# Side-chain replacements in a nanobody directed at GreAB

## The starting design and its pose

The target was transcription elongation factor GreAB from an Elusimicrobiota bacterium, possibly a single domain of it. The binder was a nanobody, numbered here sequentially along its chain.

Target sequence: MDKIPCFTRLNAERISKYLFSNDTIDSRDRNNWQVLGEKVRKGKIVDSRKIRPDVVTMNSRVQLKDLDTNKEILINLVFPDDASIEQGKLSVLSPMGTAILGYSQGDAIKWEDPYRIRRIRLIKIHYQPEAAGDYTF

Starting nanobody: QVQLQESGGGLVEAGGSLRLSCLGSGLGIRGYTLGWFRQAPGKEREFVASIDQRGGLINYADSVKGRFTISRDNAKNTVYLQMSSLKPEDTAVYYCAGQKKGFTKVWGQGTQVTVSS

Co-folded model of the target and the binder:
């Protein structure tokens, strides 16, 4: 079973507000919204000043490795309104974004998409807002 | 599923206070994120406040922050919206909504709040 994810209170509040304030009509997104909502409901919530610096939080810059292809990618994990493929800004509502939020550097994470089980490793968190003293996300 | 019924609306002077209640019947409100939306004439429905199933995650729209307080009493199957420092722009129909496990929101019928200047 997956490890219990850890969230800052502010991240959990903003995600909960986003999910509650918006109805999903698009069936392609509905499963991710349910997964994200359940993850926040079951997760451990801590104050932003107490979250460990190795946990993926909103607006973290994260290096990931696909364990099946060995390909590595670098992304910023962002709220949907800030998403930009061109700038490497991955929405938390994407399958990968939903999967990595709240887990720690070194963790191997898997999730099921329509075609297969996907497996990635969180290689390194290059920037975590909370570790840099930014508690506004 | 839960069935939601709002009460407590009415006419109030600017600067005044009002408390809305939302009673959850049927299966009750346990396990629901609950909240309030409002719709003024000619405007789209907007988010006002929400409170998660445990009461630990609370959100407000910027326009009401500091003036409105949401709370829940699971034993009474009721969610409340305490409104203070009311302004004419708070005039709207207020709707209670509940959502469980990412399902479609369940809505109440609404209660009218009118703030006179």
């Amino acid at each position: 079973m997956d490890k219990i994810p850890c969230f800052t209170r502010l991240n959990a509040e903003r995600i909960s507000k986003y999910l509650f304030s918006n109805d999903t009509i698009d069936s392609r997104d509905r499963n991710n919204w349910q997964v994200l909502g359940e993850k926040v409901r079951k997760g451990k919530i801590v104050d932003s000043r107490k979250i460990r610096p190795d946990v993926v939080t909103m607006n973290s810059r994260v290096q990931l490795k696909d364990l099946d292809t060995n390909k590595e990618i670098l992304i910023n994990l962002v709220f949907p309104d800030d998403a930009s493929i061109e700038q490497g800004k991955l929405s938390v509502l994407s399958p990968m974004g939903t999967a990595i939020l709240g887990y720690s550097q070194g963790d191997a994470i898997k999730w099921e998409d329509p075609y297969r089980i996907r497996r990635i490793r969180l290689i390194k968190i290059h920037y975590q807002p909370e570790a840099a003293g930014d508690y506004t996300f | 599923q839960v069935q939601l019924q709002e009460s407590g609306g009415g006419l109030v002077e600017a600067g005044g206070s009002l408390r809305l209640s939302c009673l959850g019947s049927g299966l009750g409100i346990r396990g629901y994120t609950l909240g309030w939306f409002r719709q003024a004439p000619g405007k789209e429905r907007e988010f006002v406040a929400s409170i998660d199933q445990r009461g630990g995650l609370i959100n407000y729209a910027d326009s009401v922050k500091g003036r409105f307080t949401i709370s829940r009493d699971n034993a009474k199957n009721t969610v409340y919206l305490q409104m203070s420092s009311l302004k004419p722009e708070d005039t709207a129909v207020y709707y209670c909504a509940g959502q469980k496990k990412g399902f479609t929101k369940v809505w109440g019928q609404g209660t009218q709040v009118t703030v006179s200047s």

All structures and outcomes below were computed, and no affinity was measured.

The nanobody sat against a mostly helical surface. Its Thr33, Phe37, Phe47, Ser50, Gln99 and Lys105 surrounded target Phe20, and Lys105 also formed a salt bridge with target Asp23. In CDR2, Leu57 lay against target Ala12, Glu13 and Ile45, Asn59 hydrogen-bonded to the backbone of target Glu13, and Gln53 and Arg54 met target Arg41.

Each round made one or more replacements in the reference, meaning the best nanobody so far, and was compared with it.

## CDR2 and CDR3 against the target helices

Round 1 changed Leu57 to Glu in CDR2. With this replacement, the complex was predicted to be far less stable. No reliable pose emerged. A carboxylate would probably suit the leucine's site poorly, facing nonpolar target Ala12 and Ile45 and the like charge of target Glu13. The starting design remained the reference.

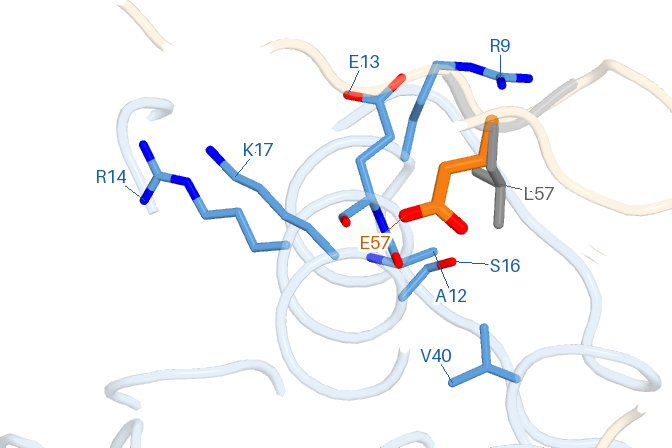
Leu57 to Glu, overlaid on the earlier pose near target Ala12 and Glu13, with the old side chain gray, the new one orange and target residues blue. Only one of the repeated predictions is pictured each time, with dashes for its possible hydrogen bonds; the text follows the consensus of the predictions, so the two can differ.

Round 2 changed Gln99 to Arg in CDR3, and the predicted effect on affinity was beneficial. Glutamine had only rested against target Phe20. Arginine kept that contact, reached target Trp33, hydrogen-bonded to the backbone of target Leu19, Phe20 and Asn22, and formed a salt bridge with target Asp23. Its long, positive side chain appeared well suited to the carbonyls at this helix end. Binder Leu57 also gained contact with target Ser16. The variant became the reference.

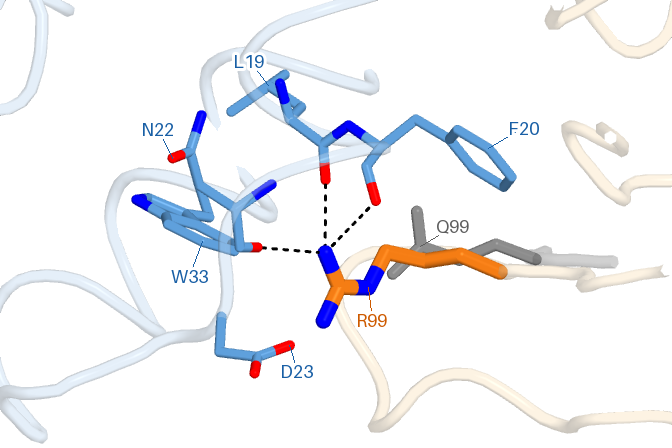
Gln99 to Arg, with target Leu19, Phe20, Asn22, Asp23 and Trp33.

Round 3 combined Leu34 to Arg, Leu57 to Met, Ala97 to Thr and Phe103 to Leu. Predicted affinity declined steeply from the reference. Thr97 packed against target Phe20, but Met57 lacked leucine's contact with target Ile45, while positions 34 and 103 stayed peripheral. Binder Gly56 lost its hydrogen bond to target Arg9, and Arg99 left target Trp33. No single replacement could be blamed, and none was kept.

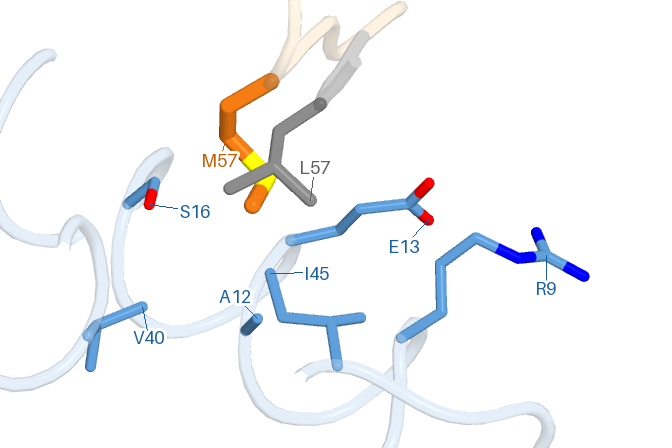
Leu57 to Met, with target Ala12, Glu13, Ser16 and Ile45.

Round 4 changed Leu57 to Phe, and the nanobody ended up binding worse in the prediction. The ring retained leucine's partners and added target Val40, so broader contact did not bring a better result. The site may favor the shape of leucine over a larger, flat ring. Leu57 stayed.

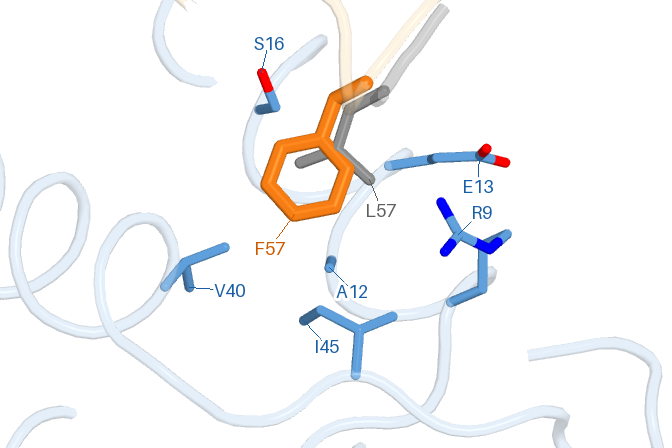
Leu57 to Phe, with target Ala12, Glu13, Ser16, Val40 and Ile45.

Round 5 changed Asn59 to Tyr in CDR2, and binding was expected to stay level with the reference. Tyrosine gave up the hydrogen bond and packing at target Glu13 and lay against target Arg14 and Lys17, while binder Ala97 gained contact with target Phe20. The new packing may have offset the lost bond. Asn59 was retained.

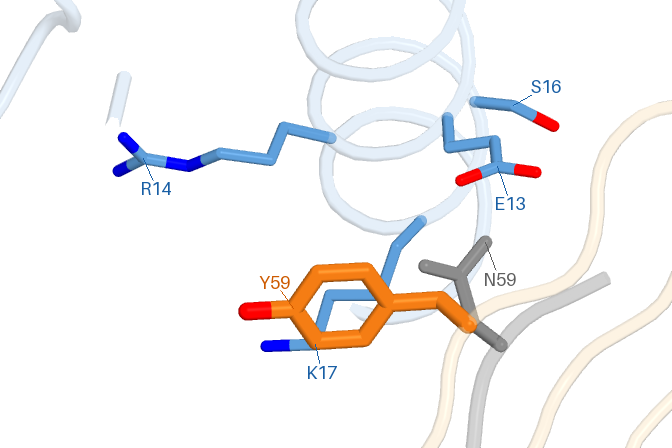
Asn59 to Tyr, with target Glu13, Arg14 and Lys17.

Round 6 combined Thr33 to Ser, Leu57 to Pro, Gly98 to Pro and Phe103 to Asn. Judged against the reference, the modelled hold on the target was far looser. The variant could not be placed with confidence. Prolines may have distorted CDR2 and CDR3, and the leucine side chain was gone, but the effects could not be separated. All were discarded.

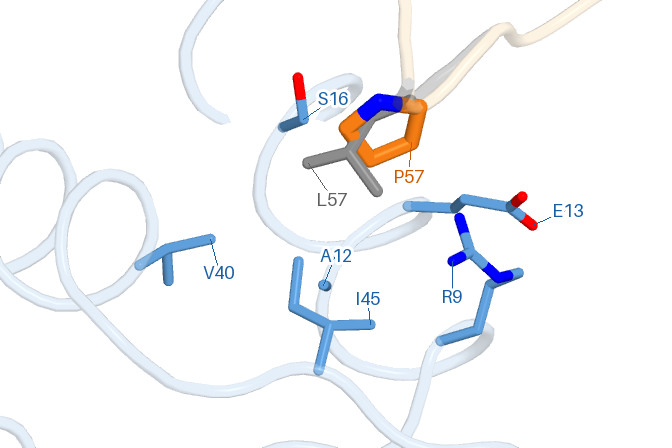
Leu57 to Pro, overlaid on the earlier pose near target Ala12, Glu13, Ser16 and Ile45.

## The surroundings of target Arg41 and Phe20

Round 7 changed Gln53 to Val in CDR2, and the complex was predicted to be about as stable as before. Glutamine had leaned on target Arg41, whereas the shorter valine had no consistent partner. That contact apparently contributed little. The reference was unchanged.

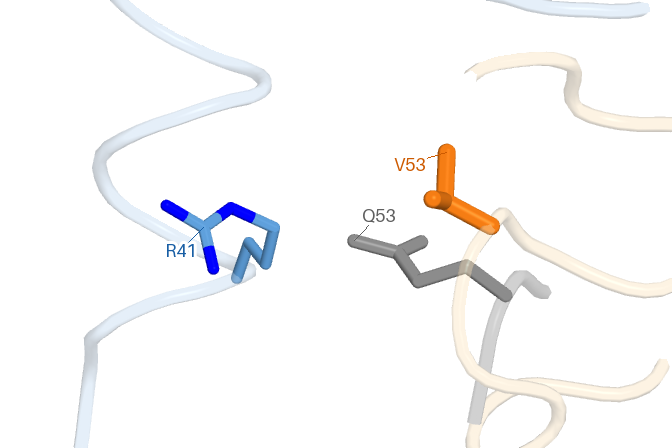
Gln53 to Val, with target Arg41.

Round 8 combined Thr33 to Ile, Leu34 to Asp, Ile58 to Leu and Arg99 to Ser. The computed effect on affinity was strongly detrimental. The pose shifted, and neither Ile33 nor Ser99 held steady contact with the target. Binder Leu57 left target Ile45, and hydrogen bonds from Lys101 to target Gln34 and from Lys105 to target Ser21 disappeared. Losing the arginine network plausibly contributed, as could placing a charge at position 34, which usually faces the nanobody core. Neither effect was isolated, and the variant was dropped.

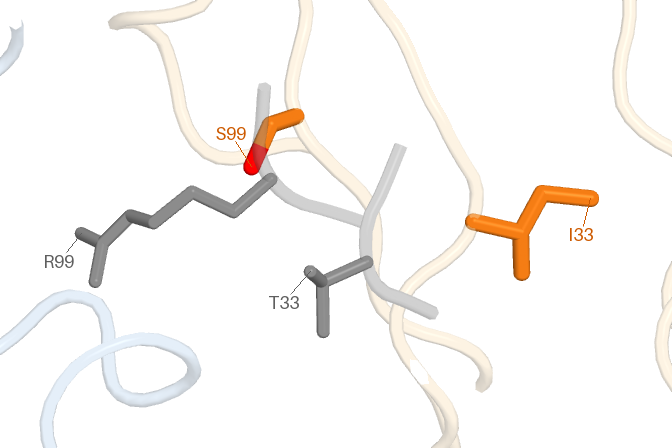
Arg99 to Ser and Thr33 to Ile, with the old binder overlaid on the new pose and no target residue close enough to draw.

Round 9 changed Thr33 to Ser alone, in CDR1. Predicted affinity showed no real departure from the reference. Serine touched target Phe20 as threonine had, so the methyl group seemed dispensable. This replacement was therefore unlikely to explain round 6 by itself. Thr33 was kept.

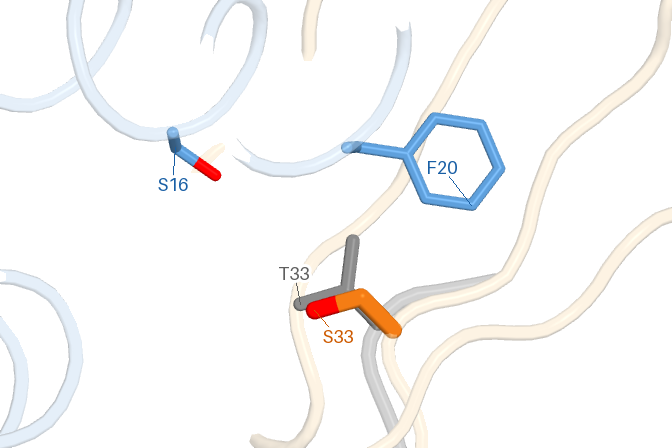
Thr33 to Ser, with target Ser16 and Phe20.

Round 10 changed Lys101 to Asp in CDR3, and the nanobody was predicted to bind better. Lysine had contributed only a hydrogen bond from its backbone to target Gln34. Aspartate packed against that residue and formed a salt bridge with target Arg41, although binder Arg99 lost contact with target Trp33. Reversing the charge near the target arginine probably accounted for the gain. The variant, carrying Arg99 and Asp101, became the reference.

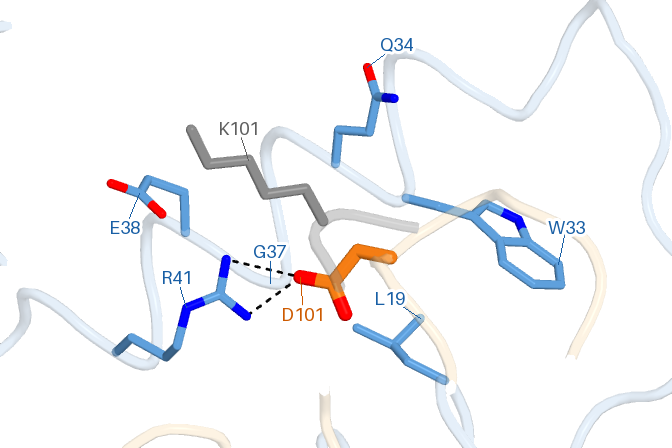
Lys101 to Asp, with target Gln34, Glu38 and Arg41.

## CDR3 and the adjoining end of CDR1

Round 11 changed Gly98 to Arg in CDR3, and binding was expected to fall sharply relative to the reference. Glycine had grazed target Phe20, and arginine found no lasting partner. Binder Asp101 lost its packing on target Gln34 and its salt bridge to target Arg41, and Leu57 left target Ser16. The loop may need glycine's small size or flexibility here, which would also fit the proline variant of round 6. Gly98 stayed.

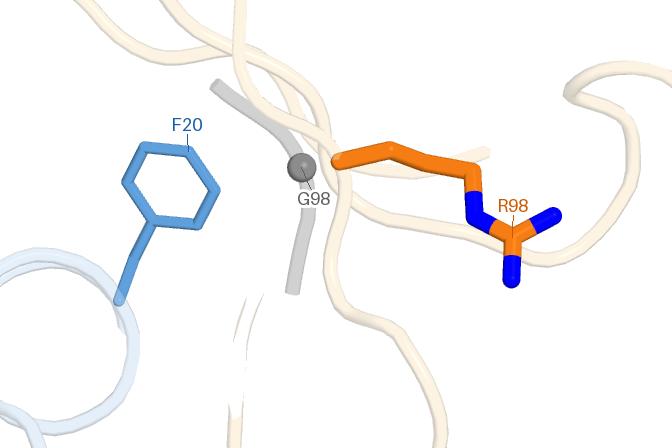
Gly98 to Arg, with target Phe20.

Round 12 changed Phe103 to Tyr in CDR3. The predicted hold on the target was neither firmer nor looser. Phenylalanine had rested on target Arg30, while tyrosine only brushed target Ile25 and Gln34, suggesting a tolerant edge of the interface. The replacement was not adopted in this round.

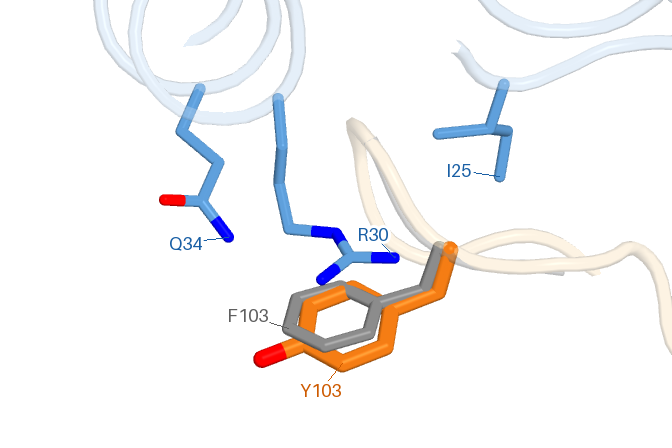
Phe103 to Tyr, with target Ile25, Arg30 and Gln34.

Round 13 changed Leu34 to Met in CDR1, and the modelled complex was about as stable as before. Both residues had only marginal contact with target Phe20. Methionine preserved the hydrophobic character expected of an inward-facing position, unlike the charged residues included in rounds 3 and 8. Leu34 was retained.

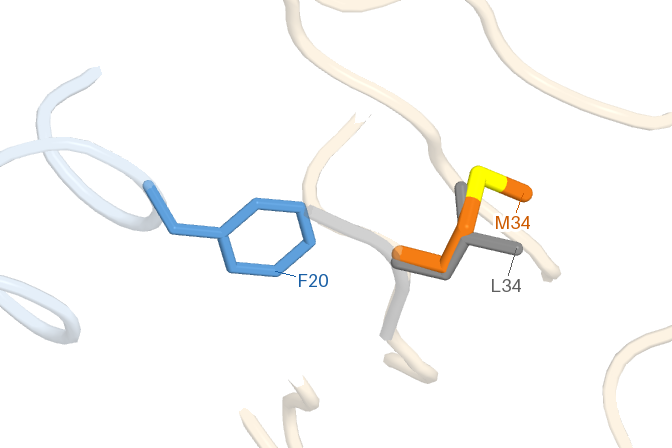
Leu34 to Met, with target Phe20.

Round 14 changed Lys105 to His in CDR3, with no appreciable effect on affinity expected. Histidine kept the hydrogen bond to the backbone of target Phe20 and packed against that residue, but lost the bond to target Ser21 and the salt bridge to target Asp23. Either those links mattered little or the packing compensated. The reference stood.

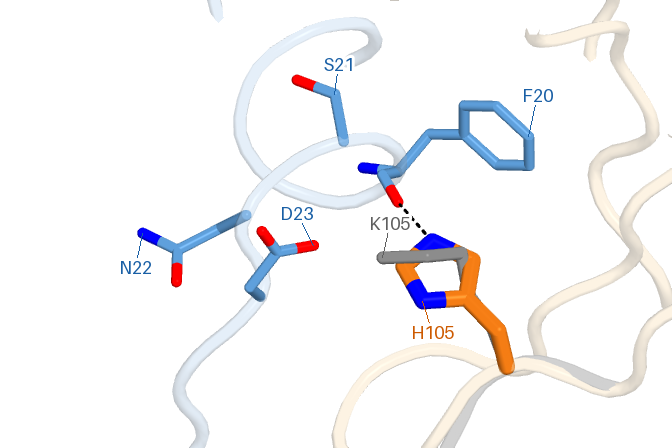
Lys105 to His, with target Phe20, Ser21 and Asp23.

Round 15 changed Gly35 to Tyr in CDR1, and predicted affinity fell far below the reference. No dependable pose was obtained. Glycine had lain just within reach of target Phe20, and a bulky ring probably filled space that the target side chain needed. Gly35 stayed.

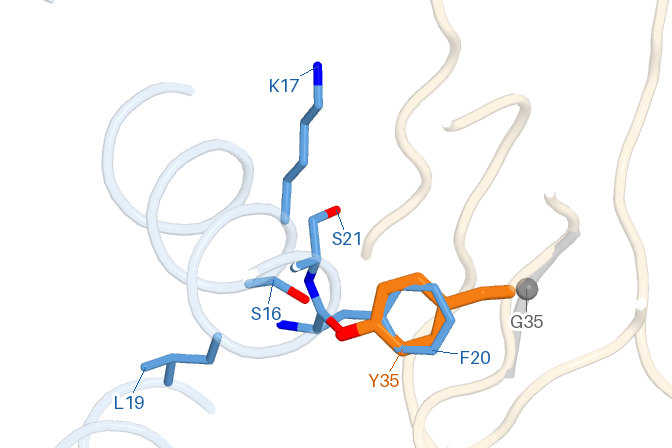
Gly35 to Tyr, overlaid on the earlier pose near target Ser16, Lys17 and Phe20.

## CDR2 and the flanks of CDR3

Round 16 combined Gly55 to Ser, Phe103 to Tyr, Thr104 to Ser and Lys105 to His. In the prediction, the nanobody ended up binding better. Ser55 packed against target Arg41, where glycine had made no steady contact. Binder Asp52 gained a salt bridge to the same arginine, and Phe47 reached target Ser21, while Gln53 left target Arg41 and Gly56 lost its bond to target Arg9. Tyr103 rested on target Arg30, Ser104 remained peripheral, and His105 kept only the backbone bond to target Phe20.

Tyr103 and His105 had each been neutral alone. Closer engagement of target Arg41 was a plausible explanation, but neither serine was tested separately, so the credit belonged to the combination. It became the reference.

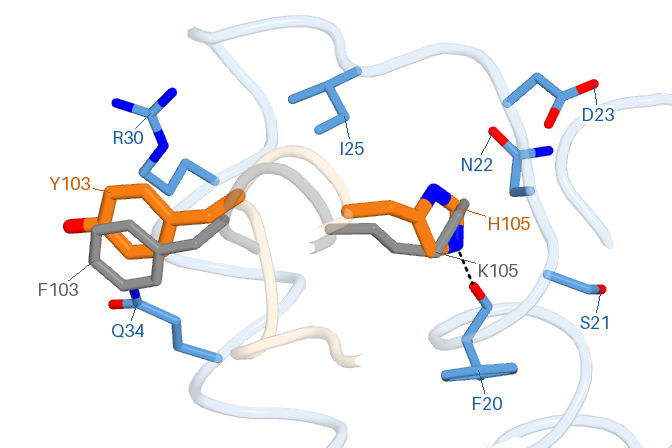
Lys105 to His and Phe103 to Tyr, with target Phe20, Ser21, Asp23 and Arg30.

Round 17 changed Ala97 to Asp at the base of CDR3, and binding was expected to decrease greatly. The variant had no well-defined pose. Alanine had sat at the fringe of target Phe20, where an aspartate would probably bury a charge beside the aromatic ring. The replacement was discarded.

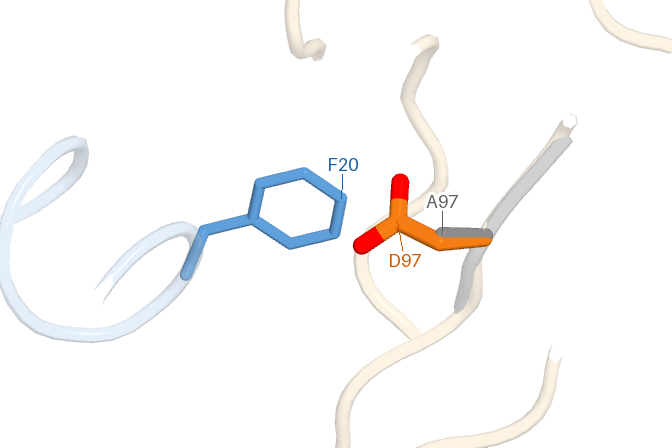
Ala97 to Asp, overlaid on the earlier pose near target Phe20.

## What the predictions favored at this surface

The best design came from round 16 and carried Ser55, Arg99, Asp101, Tyr103, Ser104 and His105. It was predicted to bind far better than the starting design, with a confidently modelled interface.

Final nanobody: QVQLQESGGGLVEAGGSLRLSCLGSGLGIRGYTLGWFRQAPGKEREFVASIDQRSGLINYADSVKGRFTISRDNAKNTVYLQMSSLKPEDTAVYYCAGRKDGYSHVWGQGTQVTVSS

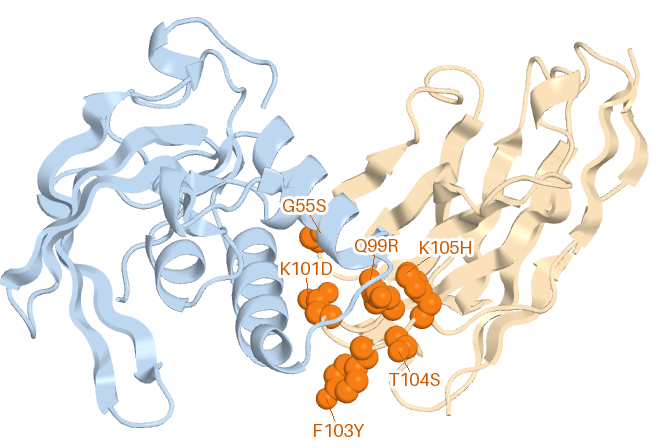
The final complex, with the target pale blue, the binder pale orange and side chains that differ from the start as orange spheres.

The predictions favored enclosing target Phe20 with binder Thr33, Phe37, Phe47, Ser50 and Arg99. They also favored a long hydrogen-bond donor at binder position 99, where arginine reached the backbone of target Leu19, Phe20 and Asn22. Salt bridges to target Asp23 were absent from the final model and appeared optional.

Target Arg41 was best met by negative charge, supplied by binder Asp101 and Asp52, with Ser55 alongside and Arg54 paired with target Glu38. The patch of target Ala12, Ser16 and Ile45 favored a medium-sized aliphatic side chain at binder position 57, where leucine outperformed everything tried.

Binder positions 33, 34, 53, 59, 103 and 105 each tolerated a replacement without a predicted gain. The changes to avoid were acid or an aromatic ring at position 57, bulk at Gly35 or Gly98, and negative charge at Ala97. Those last three residues hardly touched the target, yet the predictions favored keeping them small and uncharged.